# How do side chains shape an antibody's fit to the copper chaperone PCu(A)C?

This site on PCu(A)C from Thalassotalea mixes acidic and amide side chains with aromatic and aliphatic ones, across strands and loops. An antibody Fv must cover the greasy groups while supplying partners for the polar groups it takes away from water. Every structure and outcome here comes from computer prediction, not from an assay.

Target sequence: MKKILSLAFALFTFDIAAHHLIIEQPYAKETIPGSKVNSAYMVINNHSDKSLKLLSVTSPISDRIELHEHTFVDQMMKMQQVDAITIEAGDYVALQPHGYHLMIFKPKQALKAGKEIELSLYFDDGSTATIKVPVVGLSKKSNP

Starting Fv: VH: EVQLVESGGGLIQPGGSLRLSCAASGFTLSSYYMSWVRQAPGKGLEWVSVIDSDGDTYYADSVKGRFTISRDNSKNTLYLQMSSLRAEDTAVYYCARGGQRIIKYWGQGTMVTVSS VL: DIQMTQSPFTLSASVGDRVTITCRASQSFFINVNWYQQKPGKAPKLLIYAHRILTSGVPSRFSGSESGTDFTLTISSLQPEDFATYYCQQRYKSKTTFGQGTKVEIK

Numbering is sequential along each chain. Each mutant is built on and compared with the reference, the best design so far.

## 1. Heavy-chain I102L/light-chain N32T

Would ordering this mutant give a better binder?

Result: Yes, a better one is predicted, and it becomes the reference. In CDR-H3, leucine keeps the backbone hydrogen bond to target D91 and rests against target Y92, but drops isoleucine's packing against D91. In CDR-L1, threonine trades a hydrogen bond to target Q96 for one to Y92. Tighter anchoring of that tyrosine may help, though neither replacement is tested alone.

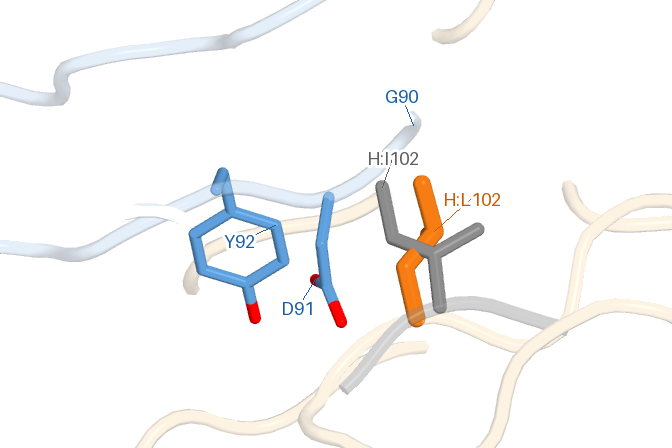
Heavy-chain I102L beside target D91 and Y92, with the old side chain gray, the new one orange and target residues blue. Dashes in these pictures mark polar contacts in a single prediction; the text goes by what most predictions agree on, which may be fewer bonds.

## 2. Heavy-chain S31D/L102G

Does this mutant bind more tightly or more loosely?

Result: Far more loosely, by prediction. The model cannot place the antibody reliably, so the new contacts are unknown. Aspartate in CDR-H1 may repel target D49, which serine touched, while glycine removes the side chain that met target Y92.

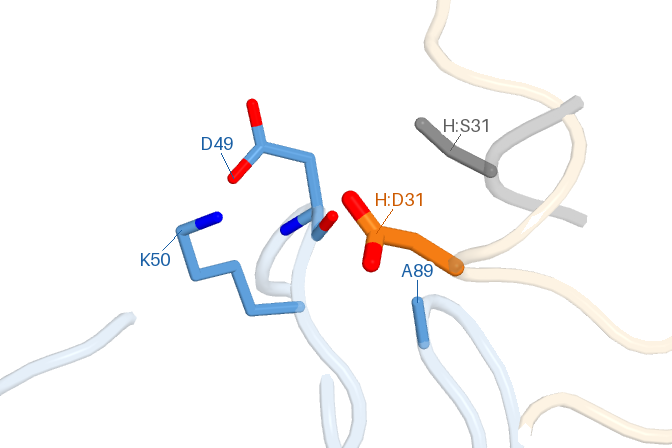
Heavy-chain S31D with target D49, K50 and A89.

## 3. Light-chain F30Y

After this replacement, does the antibody bind more or less avidly?

Result: Apparently neither; computed binding is unchanged. This CDR-L1 ring gains hydrogen bonds to target E69 and the backbone of target H70, but loses contact with target Y100. The gain and loss may cancel.

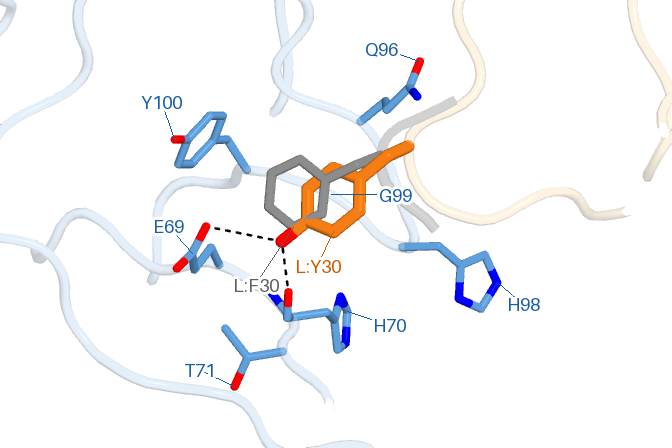
Light-chain F30Y among target E69, H70, H98 and Y100.

## 4. Light-chain I53L

Does this replacement make the association less stable?

Result: No, predicted stability is about the same. Both isomers in CDR-L2 lie against target E24, Q25 and V43, suggesting that either branching pattern fits.

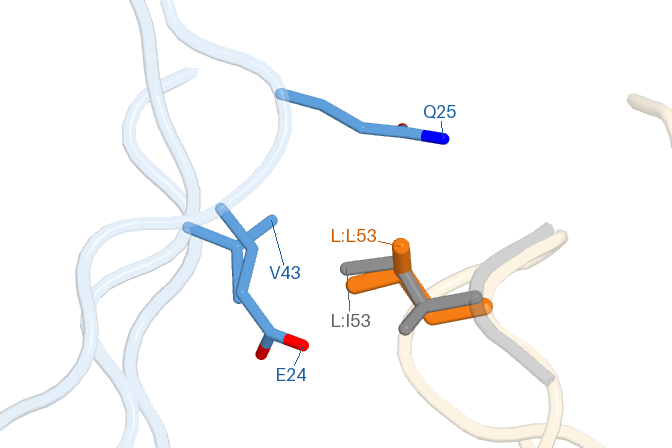
Light-chain I53L with target E24, Q25 and V43.

## 5. Heavy-chain S31T/light-chain S28L/T32A

Would these replacements disrupt binding?

Result: Yes, modelled binding weakens. Heavy-chain T31 gains a hydrogen bond to the backbone of target D49, while light-chain L28 finds no lasting partner. Light-chain A32 still touches target Y92 but has no hydroxyl to bond with it, a plausible cause of the decline.

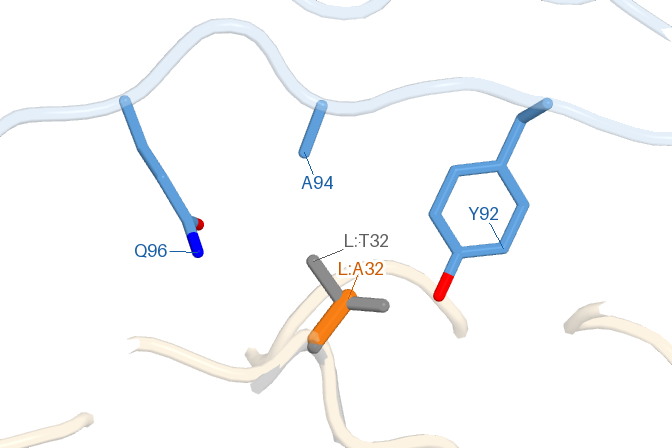
Light-chain T32A with target Y92, A94 and Q96.

## 6. Light-chain F30L/I53Y

Would ordering this pair improve on the reference?

Result: No, a far worse binder is predicted, with no dependable binding geometry. Leucine removes the ring that lay against target H70, G99 and Y100, and tyrosine may be too bulky beside target V43. Either could be responsible.

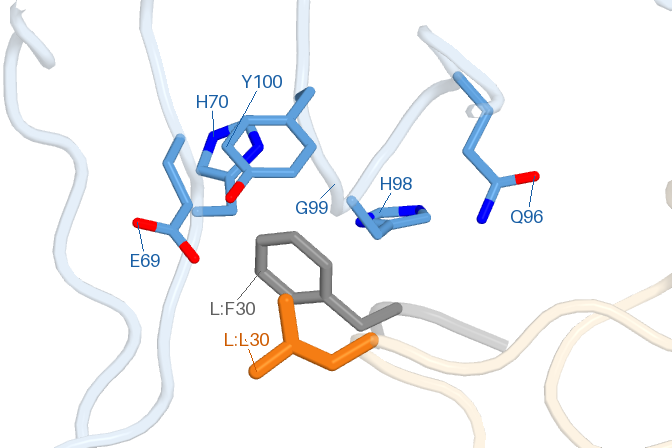
Light-chain F30L near target H70, G99 and Y100.

## 7. Light-chain S28G

Is binding tighter or looser with glycine here?

Result: Neither; the mutant is expected to bind about as well. Serine in CDR-L1 only grazes target H98, so there is probably little to lose.

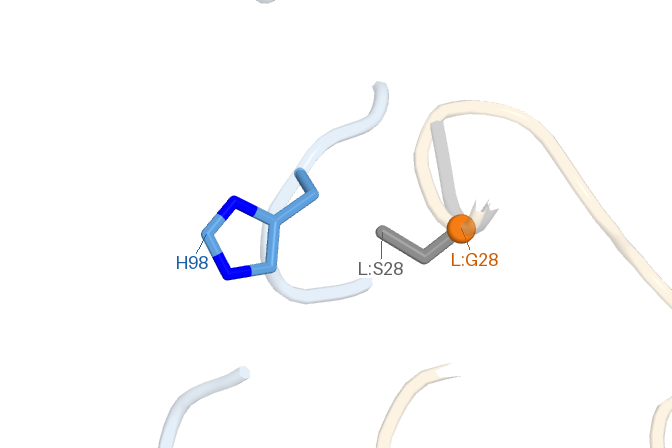
Light-chain S28G near target H98.

## 8. Heavy-chain Y33L/light-chain Y49L/R52Y

Does this mutant bind more or less avidly?

Result: Far less avidly, the model suggests. Heavy-chain L33 scarcely reaches target E88. In the light chain, framework L49 loses tyrosine's hydrogen bonds to target E24 and N45, and Y52 contacts target Q25 without arginine's hydrogen bond.

Heavy-chain R101 and L102 also lose their backbone bonds to target D91, which now forms a salt bridge with light-chain R91. That bridge evidently does not make up for the losses.

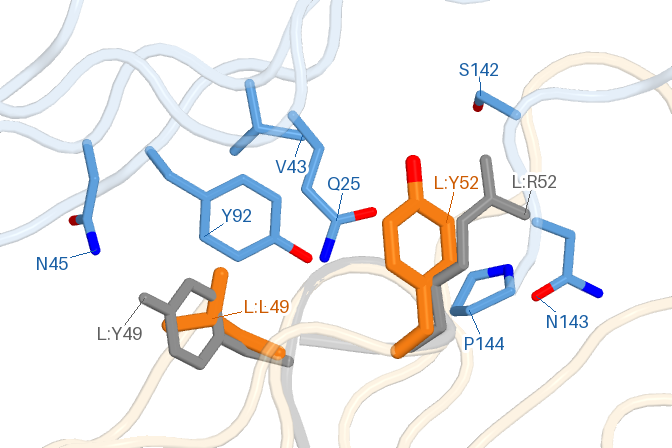
Light-chain Y49L/R52Y with target Q25, N45, Y92 and P144.

## 9. Heavy-chain S31N/L102I

Does this pair destabilize the association?

Result: Yes, the computed association is less stable. Asparagine bonds to the backbone of target D49, isoleucine again presses against target D91, and heavy-chain Y32 loses contact with target G90. Together with mutant 1, this hints that leucine suits heavy-chain position 102 better, though neither comparison isolates it.

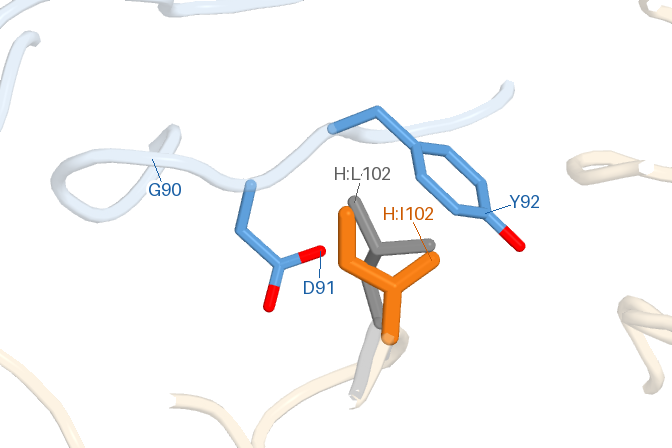
Heavy-chain L102I with target G90, D91 and Y92.

## 10. Heavy-chain Y33G/R101D/light-chain R52S

Would this combination disrupt binding?

Result: Yes, severely, according to the prediction. Light-chain S52 keeps a hydrogen bond to target Q25, but heavy-chain G33 abandons target E88. Heavy-chain D101 puts a negative charge beside target D91, and both CDR-H3 backbone bonds to that residue disappear. Repulsion probably contributes, and a salt bridge from light-chain R91 again brings no rescue.

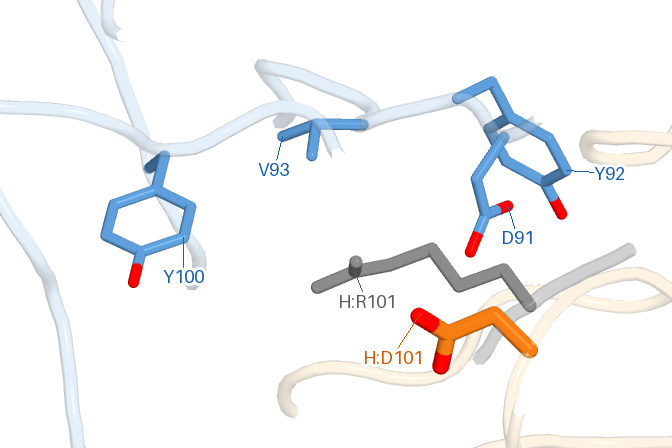
Heavy-chain R101D with target D91, Y92 and V93.

## 11. Heavy-chain Q100E/light-chain T32P

Would this mutant be a better binder to order?

Result: No, it is predicted to be worse. Glutamate in CDR-H3 sits against two acids, target E88 and D91. Proline loses the hydrogen bond to target Y92, and nearby light-chain F29 slips off target M77 and H98. Charge repulsion and a distorted CDR-L1 are both plausible causes.

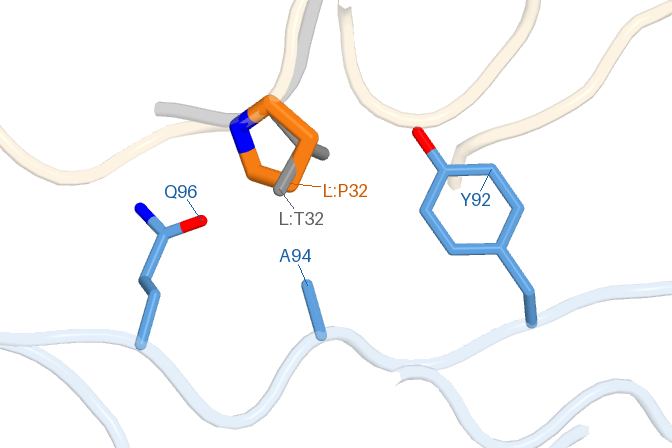
Light-chain T32P with target Y92, A94 and Q96.

## 12. Light-chain R52Q

Does glutamine tighten or loosen binding?

Result: Neither; modelled binding stays about level. Glutamine preserves this CDR-L2 position's hydrogen bond to target Q25, so the positive charge seems dispensable.

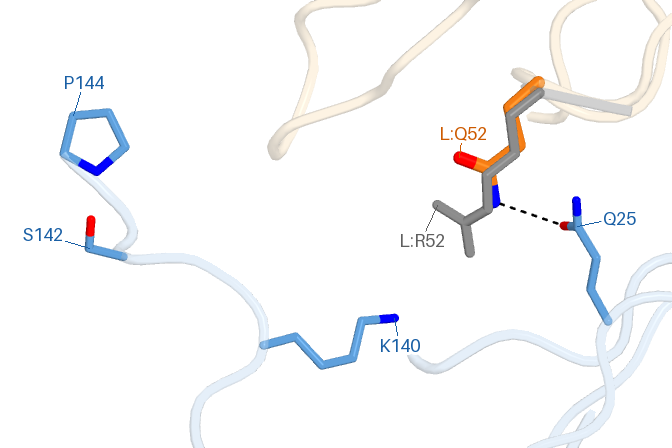
Light-chain R52Q with target Q25, K140 and P144.

## 13. Heavy-chain Q100G

After this replacement, is binding more or less avid?

Result: More avid, the prediction indicates, and this mutant becomes the reference. Glutamine leaned against target D91, whereas glycine hardly reaches it. Meanwhile heavy-chain Y33 gains a hydrogen bond to target E88. Removing the side chain may let the heavy-chain loops settle better around these acids.

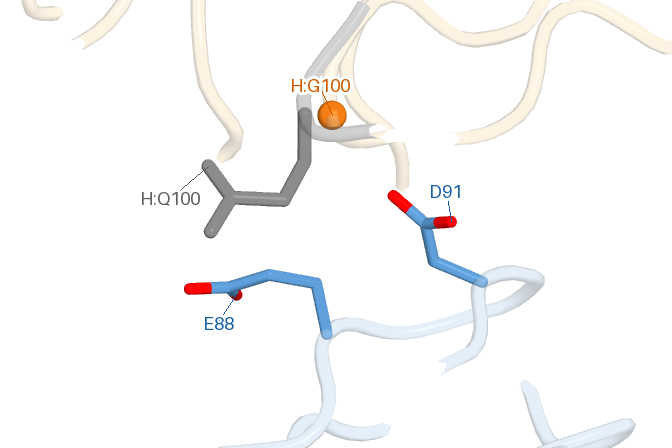
Heavy-chain Q100G with target E88 and D91.

## 14. Heavy-chain S31N/light-chain F29I

Do these replacements make the complex less stable?

Result: No, expected stability is much the same. Asparagine touches target D49 as serine did. Isoleucine in CDR-L1 covers target F72, M77 and H98 as phenylalanine did, suggesting that this patch accepts nonpolar bulk without needing a ring.

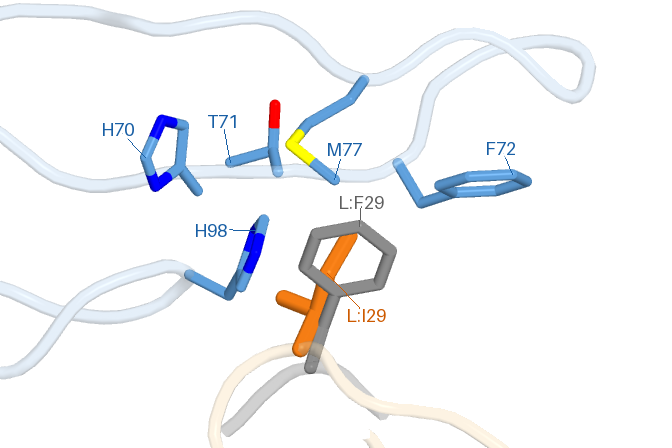
Light-chain F29I with target F72, M77 and H98.

## 15. Light-chain F30H/T55H/R91H

Would these histidines disrupt binding?

Result: No, they enhance predicted binding, and all are carried into the reference. Light-chain H30 hydrogen-bonds to target E69 and the backbone of target H70, as tyrosine did, yet retains contact with target Y100. The smaller polar ring may satisfy both needs.

Light-chain positions 55 and 91 make no lasting target contact before or after. They could still act indirectly, so the credit cannot go to H30 alone.

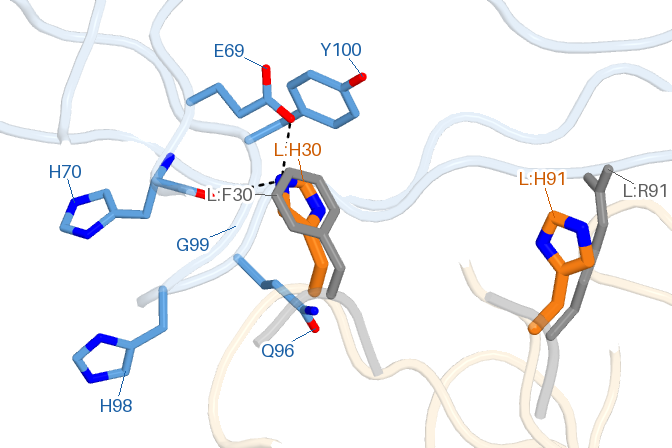
Light-chain F30H/R91H with target E69, H70, H98 and Y100.

## 16. Heavy-chain R101Y

Would ordering this mutant give a better binder?

Result: No, an equivalent one is predicted. Tyrosine keeps arginine's backbone bond to target D91 and its contacts with target Y92 and V93. Backbone position and bulk appear to matter more here than positive charge.

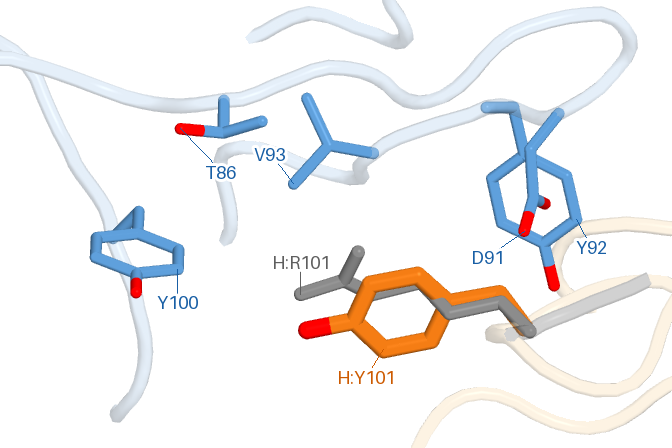
Heavy-chain R101Y with target D91, Y92 and V93.

## 17. Heavy-chain S31Y/light-chain H51Q

Does this mutant bind more tightly or more loosely?

Result: Neither; computed binding is about equal. Tyrosine still touches target D49, and glutamine in CDR-L2 takes over histidine's hydrogen bond to target Q96. Both positions seem to keep their roles.

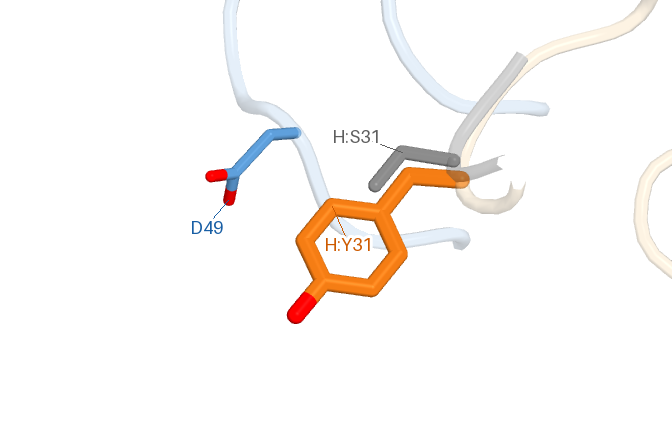
Heavy-chain S31Y beside target D49.

## What does this target want from a binder?

The best design is mutant 15, carrying heavy-chain Q100G/I102L and light-chain F30H/N32T/T55H/R91H. It is predicted to bind far better than the starting Fv, with a confidently modelled interface.

Final Fv: VH: EVQLVESGGGLIQPGGSLRLSCAASGFTLSSYYMSWVRQAPGKGLEWVSVIDSDGDTYYADSVKGRFTISRDNSKNTLYLQMSSLRAEDTAVYYCARGGGRLIKYWGQGTMVTVSS VL: DIQMTQSPFTLSASVGDRVTITCRASQSFHITVNWYQQKPGKAPKLLIYAHRILHSGVPSRFSGSESGTDFTLTISSLQPEDFATYYCQQHYKSKTTFGQGTKVEIK

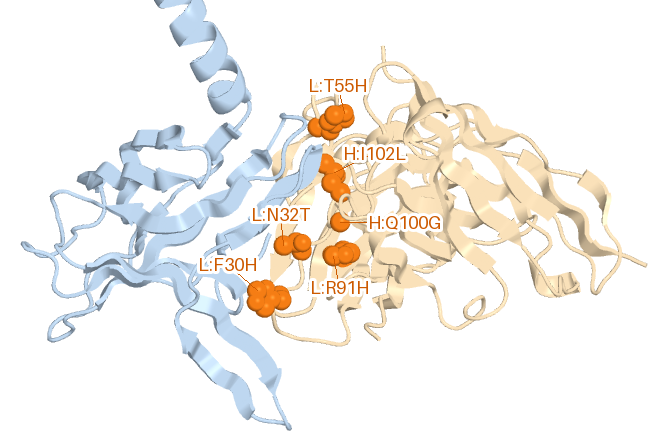
The final complex, with the target pale blue, the binder pale orange and side chains that differ from the start as orange spheres.

The predictions favor an interface centered on target D91 and Y92. Heavy-chain positions 101 and 102 supply backbone bonds to D91, with arginine or tyrosine at 101, probably leucine at 102, and glycine at neighboring 100. Light-chain T32, N34, Y49 and A50 surround Y92 with hydrogen bonds and packing.

Around this center, the favored designs keep heavy-chain Y33 against target E88 and light-chain Y49 bonded to target E24 and N45. They have nonpolar side chains at light-chain 29 and 53, hydrogen-bonding ones at 51 and 52, and a ring at 30, histidine in the best design.

The predictions argue against acids at heavy-chain 31, 100 and 101, against losing the hydroxyl at light-chain 32, and against shrinking those contacting tyrosines. These warnings come from combined replacements, so each individual cause remains an inference.